Nanobody variants against chaperone protein FimC from Chromobacteriaceae

Target sequence: MKQAVWRGALALAIAGSAWTGAASAGVVVSGTRVVYKAEDREVTVKVNNPGKEPSLVQVWADKGNEKSVPDTADAPFLIMPPIFRVDPAKGQTLRLTFTGADLPKERESVFWLNVLDVPPLPKAASEQRNFMQVAFRSRIKLFYRPVGLPGTPDEAADKLSWSLLPQAGGKGYMLRASNQAAYHVSLNRAVLLVGKHEYETDGGMVPPGGSHDFALKDLKLKPEGALKLNYESINDYGAPVAHSISLAH

Starting nanobody, numbered sequentially like the target: QVQLVESGGGSVQAGGSLRLSCAASGSTSSILAMAWFRQAPGKGREGVAVIAFYASYADAVKGRFTISQDNAKNTLYLQMNSLKPEDTAMYYCAALGSDSDSSDLIGPKAYNYWGQGTQVTVSS

Modelled complex:
Amino acid sequence: MKQAVWRGALALAIAGSAWTGAASAGVVVSGTRVVYKAEDREVTVKVNNPGKEPSLVQVWADKGNEKSVPDTADAPFLIMPPIFRVDPAKGQTLRLTFTGADLPKERESVFWLNVLDVPPLPKAASEQRNFMQVAFRSRIKLFYRPVGLPGTPDEAADKLSWSLLPQAGGKGYMLRASNQAAYHVSLNRAVLLVGKHEYETDGGMVPPGGSHDFALKDLKLKPEGALKLNYESINDYGAPVAHSISLAH
Amino acid sequence: QVQLVESGGGSVQAGGSLRLSCAASGSTSSILAMAWFRQAPGKGREGVAVIAFYASYADAVKGRFTISQDNAKNTLYLQMNSLKPEDTAMYYCAALGSDSDSSDLIGPKAYNYWGQGTQVTVSS
């Protein structure tokens, strides 16, 4: 009898955790969103430089134009300081102040804080710096939250209404999330369980009083019976929150 | 050791234009950022425009002034259009070297190197 040698050394390559994003070694923004409550006079955002070189940082806020620049910044916030240097192992606190624009009072508004990290050029490249300069841009959701909104952000995430819908042209199915609350609901993902199979969406955001459609790329046949939906929201602190519901179809 | 020399100042009527230049010489490879400041009589030195990856402007000059640079000539420019009497000031070119102790590029304390200034006078 030939011995079956188990190569049972399961090399669990969860390489995702070894990623350590430090390969780009840029500035790090504390948190993945900013909540500006209307009763606050300002809010703060911390930016740290864990790298070994100084960085120049430029910051601005926009209403959703992903191609915005500081000169086209259009969100109603004053950001101080708007341009700064952050030395290695140091940080800078940004102060955001609402400028008093006329925004809806019965629902949350969303804006984006841009943080542009401009590391120095190497000395060898400084003679051609315009061709060699690299910058890294982070876009962070900035929520303006009026006083006295009904419910809570956590309740909004938990109480999303879901529908399974066919995509046009026979392209499979999608999930529609509907949000009756006054708060935005950000989702990392949603996973539809059909028997032993799982079908995943990309992330997205469901606006207050609105809806968002999440494609289920691999689901081609109409599933039968009651379905389970697991989805992961992101709370005010950037933490994932799991939700599980039965989806009637 | 960086030397900065401004030019292009002068007198102009309100609504007119001027173009300031700042020639940088010496150890220019150590410059991290450049800016224009101004100082009116009896007032502190205030930021006008900063160029890093993107340009940034004081509110009072937005849409009227444009900062730019020519890296091949180590020259910083300030195009000033639609000039107003309140733009009257001594204008300074400033550069941030790697040795700066301050991090806030809006304020003058961040900048290690300064030109001697060029006067801009806008008459009504």

Everything said here about structures and binding comes from computational predictions, not measurements.

1. A variant combining Y54F, S98L and S103G was predicted to come out ahead of the starting nanobody. In CDR2, F54 kept the tyrosine's backbone hydrogen bond to target Q58 and its packing against target W60, V69, P70 and L116, a largely nonpolar patch that suits a plain aromatic ring. In CDR3, S98 had only grazed target R85, whereas L98 bonded to it through the backbone and packed against target P120. G103 gave up the serine's hydrogen bond to target Q92 but stayed paired with the backbone of R85. The pose shifted, adding packing by binder L32 and F53, and no single swap could be credited. This variant became the template, the best design so far and the base for further swaps.

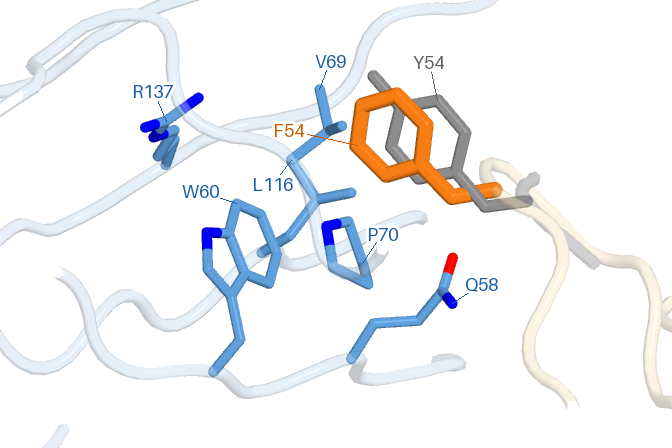
Y54F beside target Q58, W60, V69, P70 and L116, with the old side chain gray, the new one orange and target residues blue. These views use one predicted model apiece and draw its polar contacts as dashes; only those that persist from model to model count as bonds in the text.

2. Swapped into the template, I106S did not appreciably alter predicted binding. The CDR3 isoleucine had rested against target M80 and P82, while the small, polar serine only brushed target P82 and I83. Binder F53 also lost its contact with target L10. These contacts apparently contributed little, and the template kept I106.

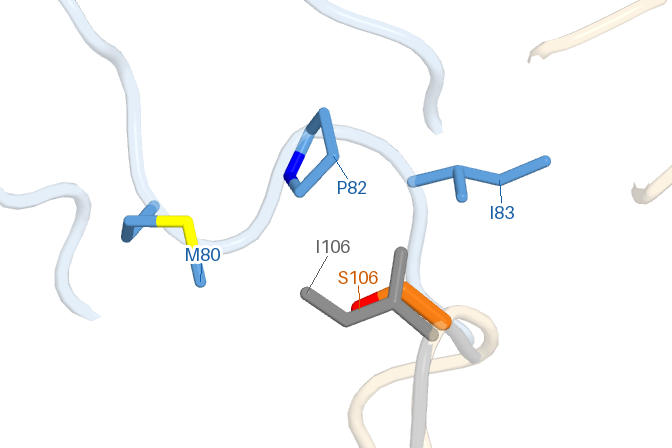
I106S with target M80, P82 and I83.

3. Applied to the template, G103S strongly disfavored binding in the model. The restored serine still paired with the backbone of target R85, but the pose moved. Binder L96 came off R85, binder S102 lost its backbone hydrogen bond to target D87, and binder F53 left target L10. Glycine allows backbone shapes that other residues adopt less easily, and this version of CDR3 may have needed that freedom. G103 stayed.

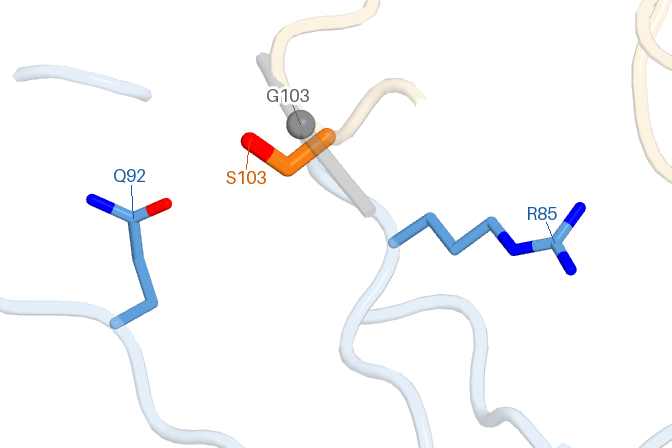
G103S with target R85 and Q92.

4. Compared with the template, the variant carrying L98E and D104K was expected to bind far more weakly. E98 kept the backbone hydrogen bond to target R85 but lost the leucine's packing on target P120, and it formed no salt bridge in exchange. D104 had lain against target P81, whereas the longer, positively charged lysine made only glancing contact with target I83. Binder L96 also lost its packing on R85, and binder S102 lost hydrogen bonds to the target at D87. Either swap could have unsettled the loop, and neither was kept.

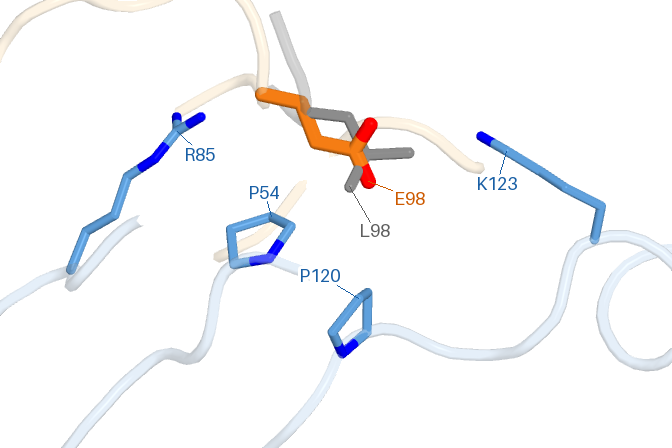
L98E with target P54, R85, P120 and K123.

5. When L96H and S102A were introduced together, predicted binding improved. H96 packed against target R85 as the leucine had, and added a hydrogen bond, which a neutral histidine ring can accept from arginine. A102 abandoned the serine's hydrogen bonds to target D87 and packed against R85 instead. Binder L32 lost its packing on target R85 and P120, and binder F53 left target L10. A closer fit around the arginine plausibly outweighed these losses, although the swaps were not tried separately. Both passed into the new template.

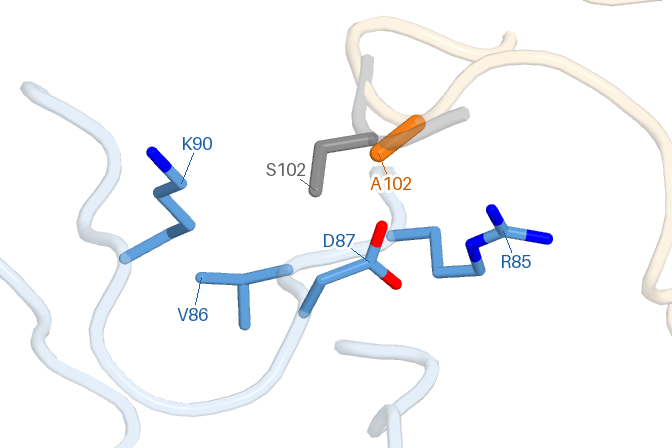
S102A with target R85, V86, D87 and K90.

6. The L32I variant was predicted to come out level with the template. This CDR1 residue now sat at the edge of the interface, where leucine and isoleucine alike only skimmed target L56 and R85. Moving the branch of so lightly engaged a side chain changed little, and L32 stayed.

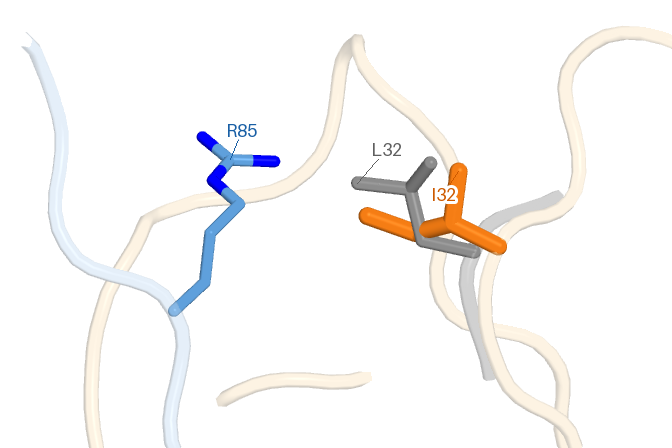
L32I with target R85.

7. Swapped into the template that now held H96 and A102, G103S left modelled binding about the same. S103 kept the backbone pairing with target R85 and also packed against it. The pose shifted, bringing binder V50 onto target I83, while binder G97 and L98 lost their backbone bonds to R85 and binder A102 lost its packing there. The same swap had been very costly in variant 3, so the need for glycine seemed to depend on the residues at 96 and 102. With no gain from serine, G103 was retained.

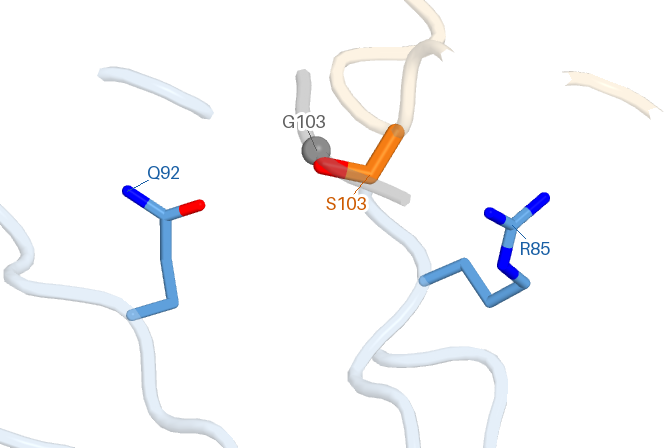
G103S with target R85 and Q92.

8. Applied together, F53S, G103P and L105Q heavily disfavored predicted binding. The model could not place this variant reliably, so only the former contacts offered clues. F53 in CDR2 had covered target L116, V118 and A135, which a serine would leave largely exposed. G103 had paired with the backbone of target R85, and proline both stiffens a loop and lacks the amide hydrogen often used in such pairing. L105 had packed against target I83 and F84, a greasy surface poorly matched to glutamine. The blame could not be divided, and all three swaps were dropped.

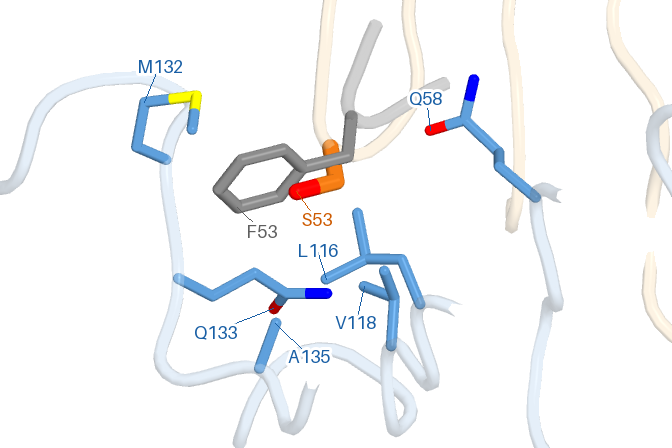
F53S with target Q58, L116, V118, M132, Q133 and A135.

9. The L105M variant and the template were expected to bind about equally. Methionine preserved the backbone pairing with target I83 and the packing against target I83 and F84, and it also reached target L56. Another nonpolar side chain of similar size could apparently do the same job, but the extra contact brought no clear benefit. L105 stayed.

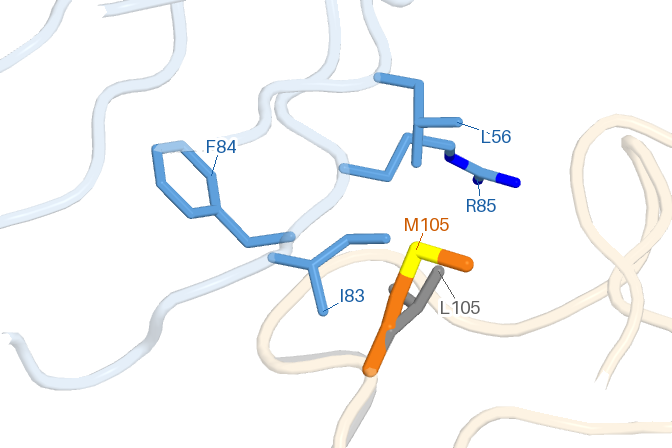
L105M with target L56, I83, F84 and R85.

10. When D104Y was introduced into the template, predicted binding was greatly weakened. The aspartate had packed against target P81, and with tyrosine no dependable binding pose emerged. Position 104 lay between binder G103 and L105, which both paired with the target's backbone, so a bulky ring or the loss of the aspartate may have distorted this stretch. That reading also fitted variant 4, which had put lysine here alongside another swap. D104 was kept.

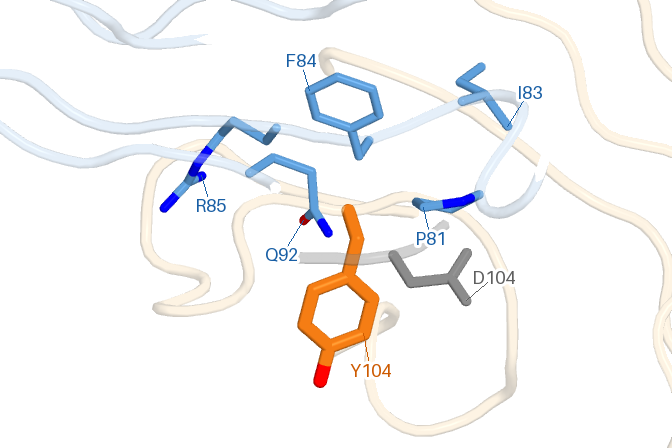
D104Y overlaid on the template's pose, with target P81, I83, F84, R85 and Q92.

11. A variant with F54L, H96D and A102S was predicted to fall far behind the template. L54 kept the backbone bond to target Q58 and most of the ring's packing, but no longer reached target V69. D96 replaced the histidine's hydrogen bond and packing with a salt bridge to target R85. S102 hardly met R85, where the alanine had packed. Binder L98 lost its backbone bond to that arginine, though binder L32 regained contact with it. The responsible swap was unclear, but a salt bridge was not enough to offset the losses. The template was unchanged.

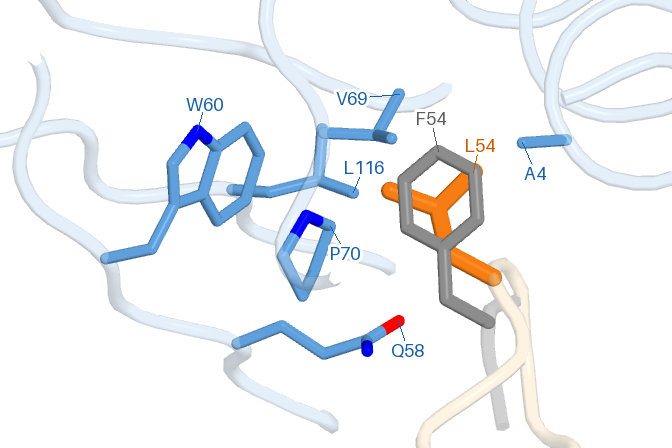
F54L with target Q58, W60, V69, P70 and L116.

12. Swapped into the template, I106F boosted predicted binding. The isoleucine had packed only against target P82, whereas phenylalanine covered both P82 and I83, and binder V50 also settled onto target I83. Aromatic rings sit well against proline, and the broader side chain probably buried more of this nonpolar surface. Since serine had cost little in variant 2, isoleucine seemed to have underused the site. F106 joined the template.

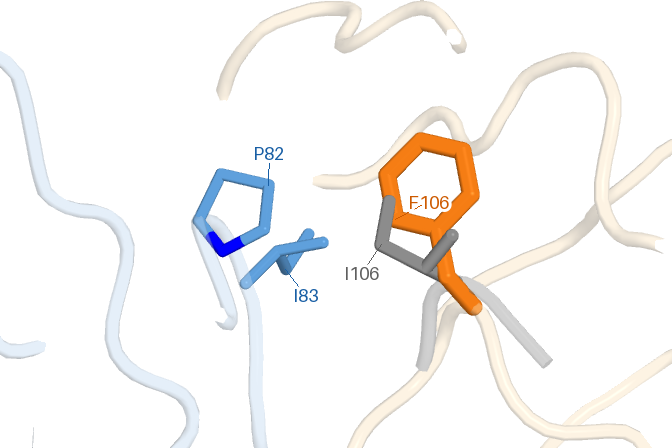
I106F with target P82 and I83.

13. Applied as a pair, A33V and F54M were about binding-neutral in the model. In CDR1, valine packed against target L56, which alanine had only approached. M54 held the backbone bond to target Q58 and the packing on target W60, V69 and P70, but lost target L116. As the pose shifted, binder F53 lost its bond to Q58 and its contact with target A135, and binder L105 left target L56. Gains and losses may have cancelled, and neither swap was carried forward.

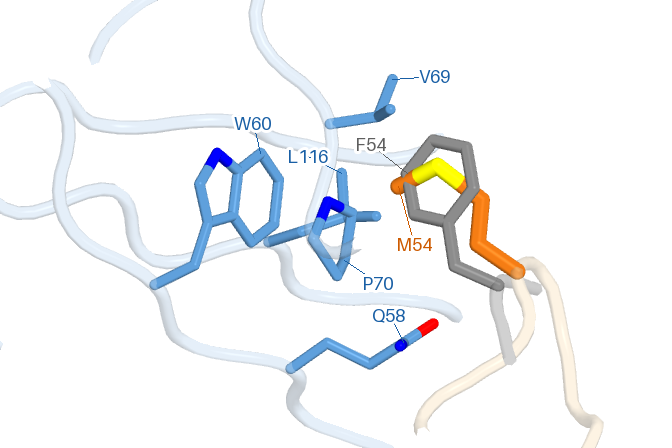
F54M with target Q58, W60, V69, P70 and L116.

14. Set against the template, the L98M variant was expected to bind much the same. Methionine kept the hydrogen bond to target R85 and added packing against target P54. That bond came from the binder's backbone, which probably explained why a similar nonpolar side chain made little difference. L98 remained.

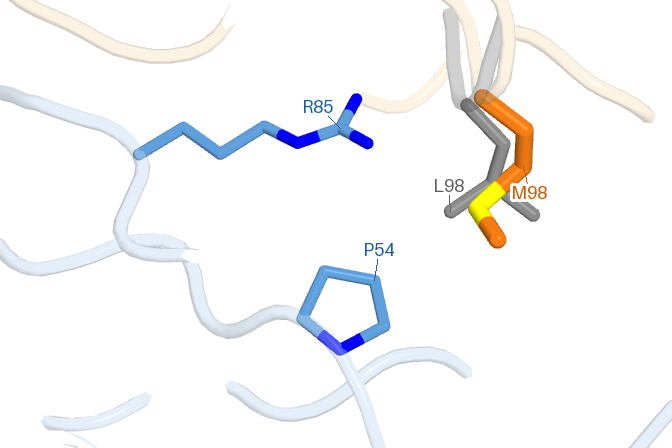
L98M with target P54 and R85.

15. When F53E was introduced, predicted binding was left essentially unchanged. Glutamate kept the backbone bond to target Q58 and the packing on target L116, but lost target V118, Q133 and A135. Binder F54 also came off target W60, while binder L32 gained target P120. The contacts did not explain why losing so much packing cost so little. The result did suggest that the ring was dispensable, making F53S a less likely culprit in variant 8. The template kept F53.

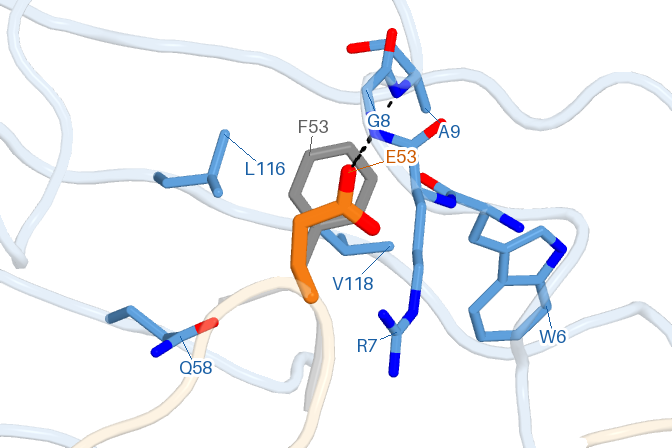
F53E with target Q58, L116 and V118.

The best design overall was variant 12, which carried Y54F, L96H, S98L, S102A, S103G and I106F. It was predicted to bind far better than the starting nanobody, with a confidently modelled interface.

Final sequence: QVQLVESGGGSVQAGGSLRLSCAASGSTSSILAMAWFRQAPGKGREGVAVIAFFASYADAVKGRFTISQDNAKNTLYLQMNSLKPEDTAMYYCAAHGLDSDAGDLFGPKAYNYWGQGTQVTVSS

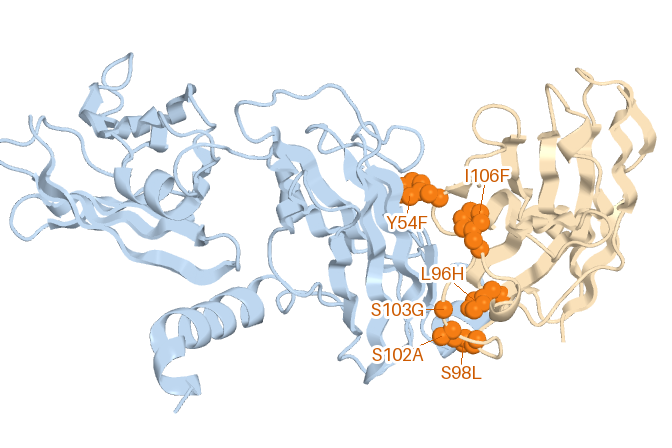
The final complex, with the target pale blue, the binder pale orange and side chains that differ from the start as orange spheres.

The predictions favored a CDR3 that paired with the target's backbone at R85 and I83 through binder positions 103 and 105, and that surrounded target R85. Around that arginine, the preferred combination was histidine at binder position 96, alanine at 102 and glycine at 103, with backbone bonds from 97, 98 and 100. Leucine or methionine served at both 98 and 105. Phenylalanine at 106, covering target P82 and I83, gave the only predicted gain traceable to a single swap.

In CDR2, the predictions favored backbone bonds from binder positions 53 and 54 to target Q58, with a large nonpolar side chain at 54 against target W60, V69 and P70. Position 53 tolerated even glutamate.

The predictions argued most directly against replacing binder D104 with tyrosine, and against serine at 103 alongside L96 and S102. Lysine at 104, acidic residues at 96 or 98, leucine at 54, proline at 103 and glutamine at 105 also warranted caution, although each appeared only in a combination that fared badly.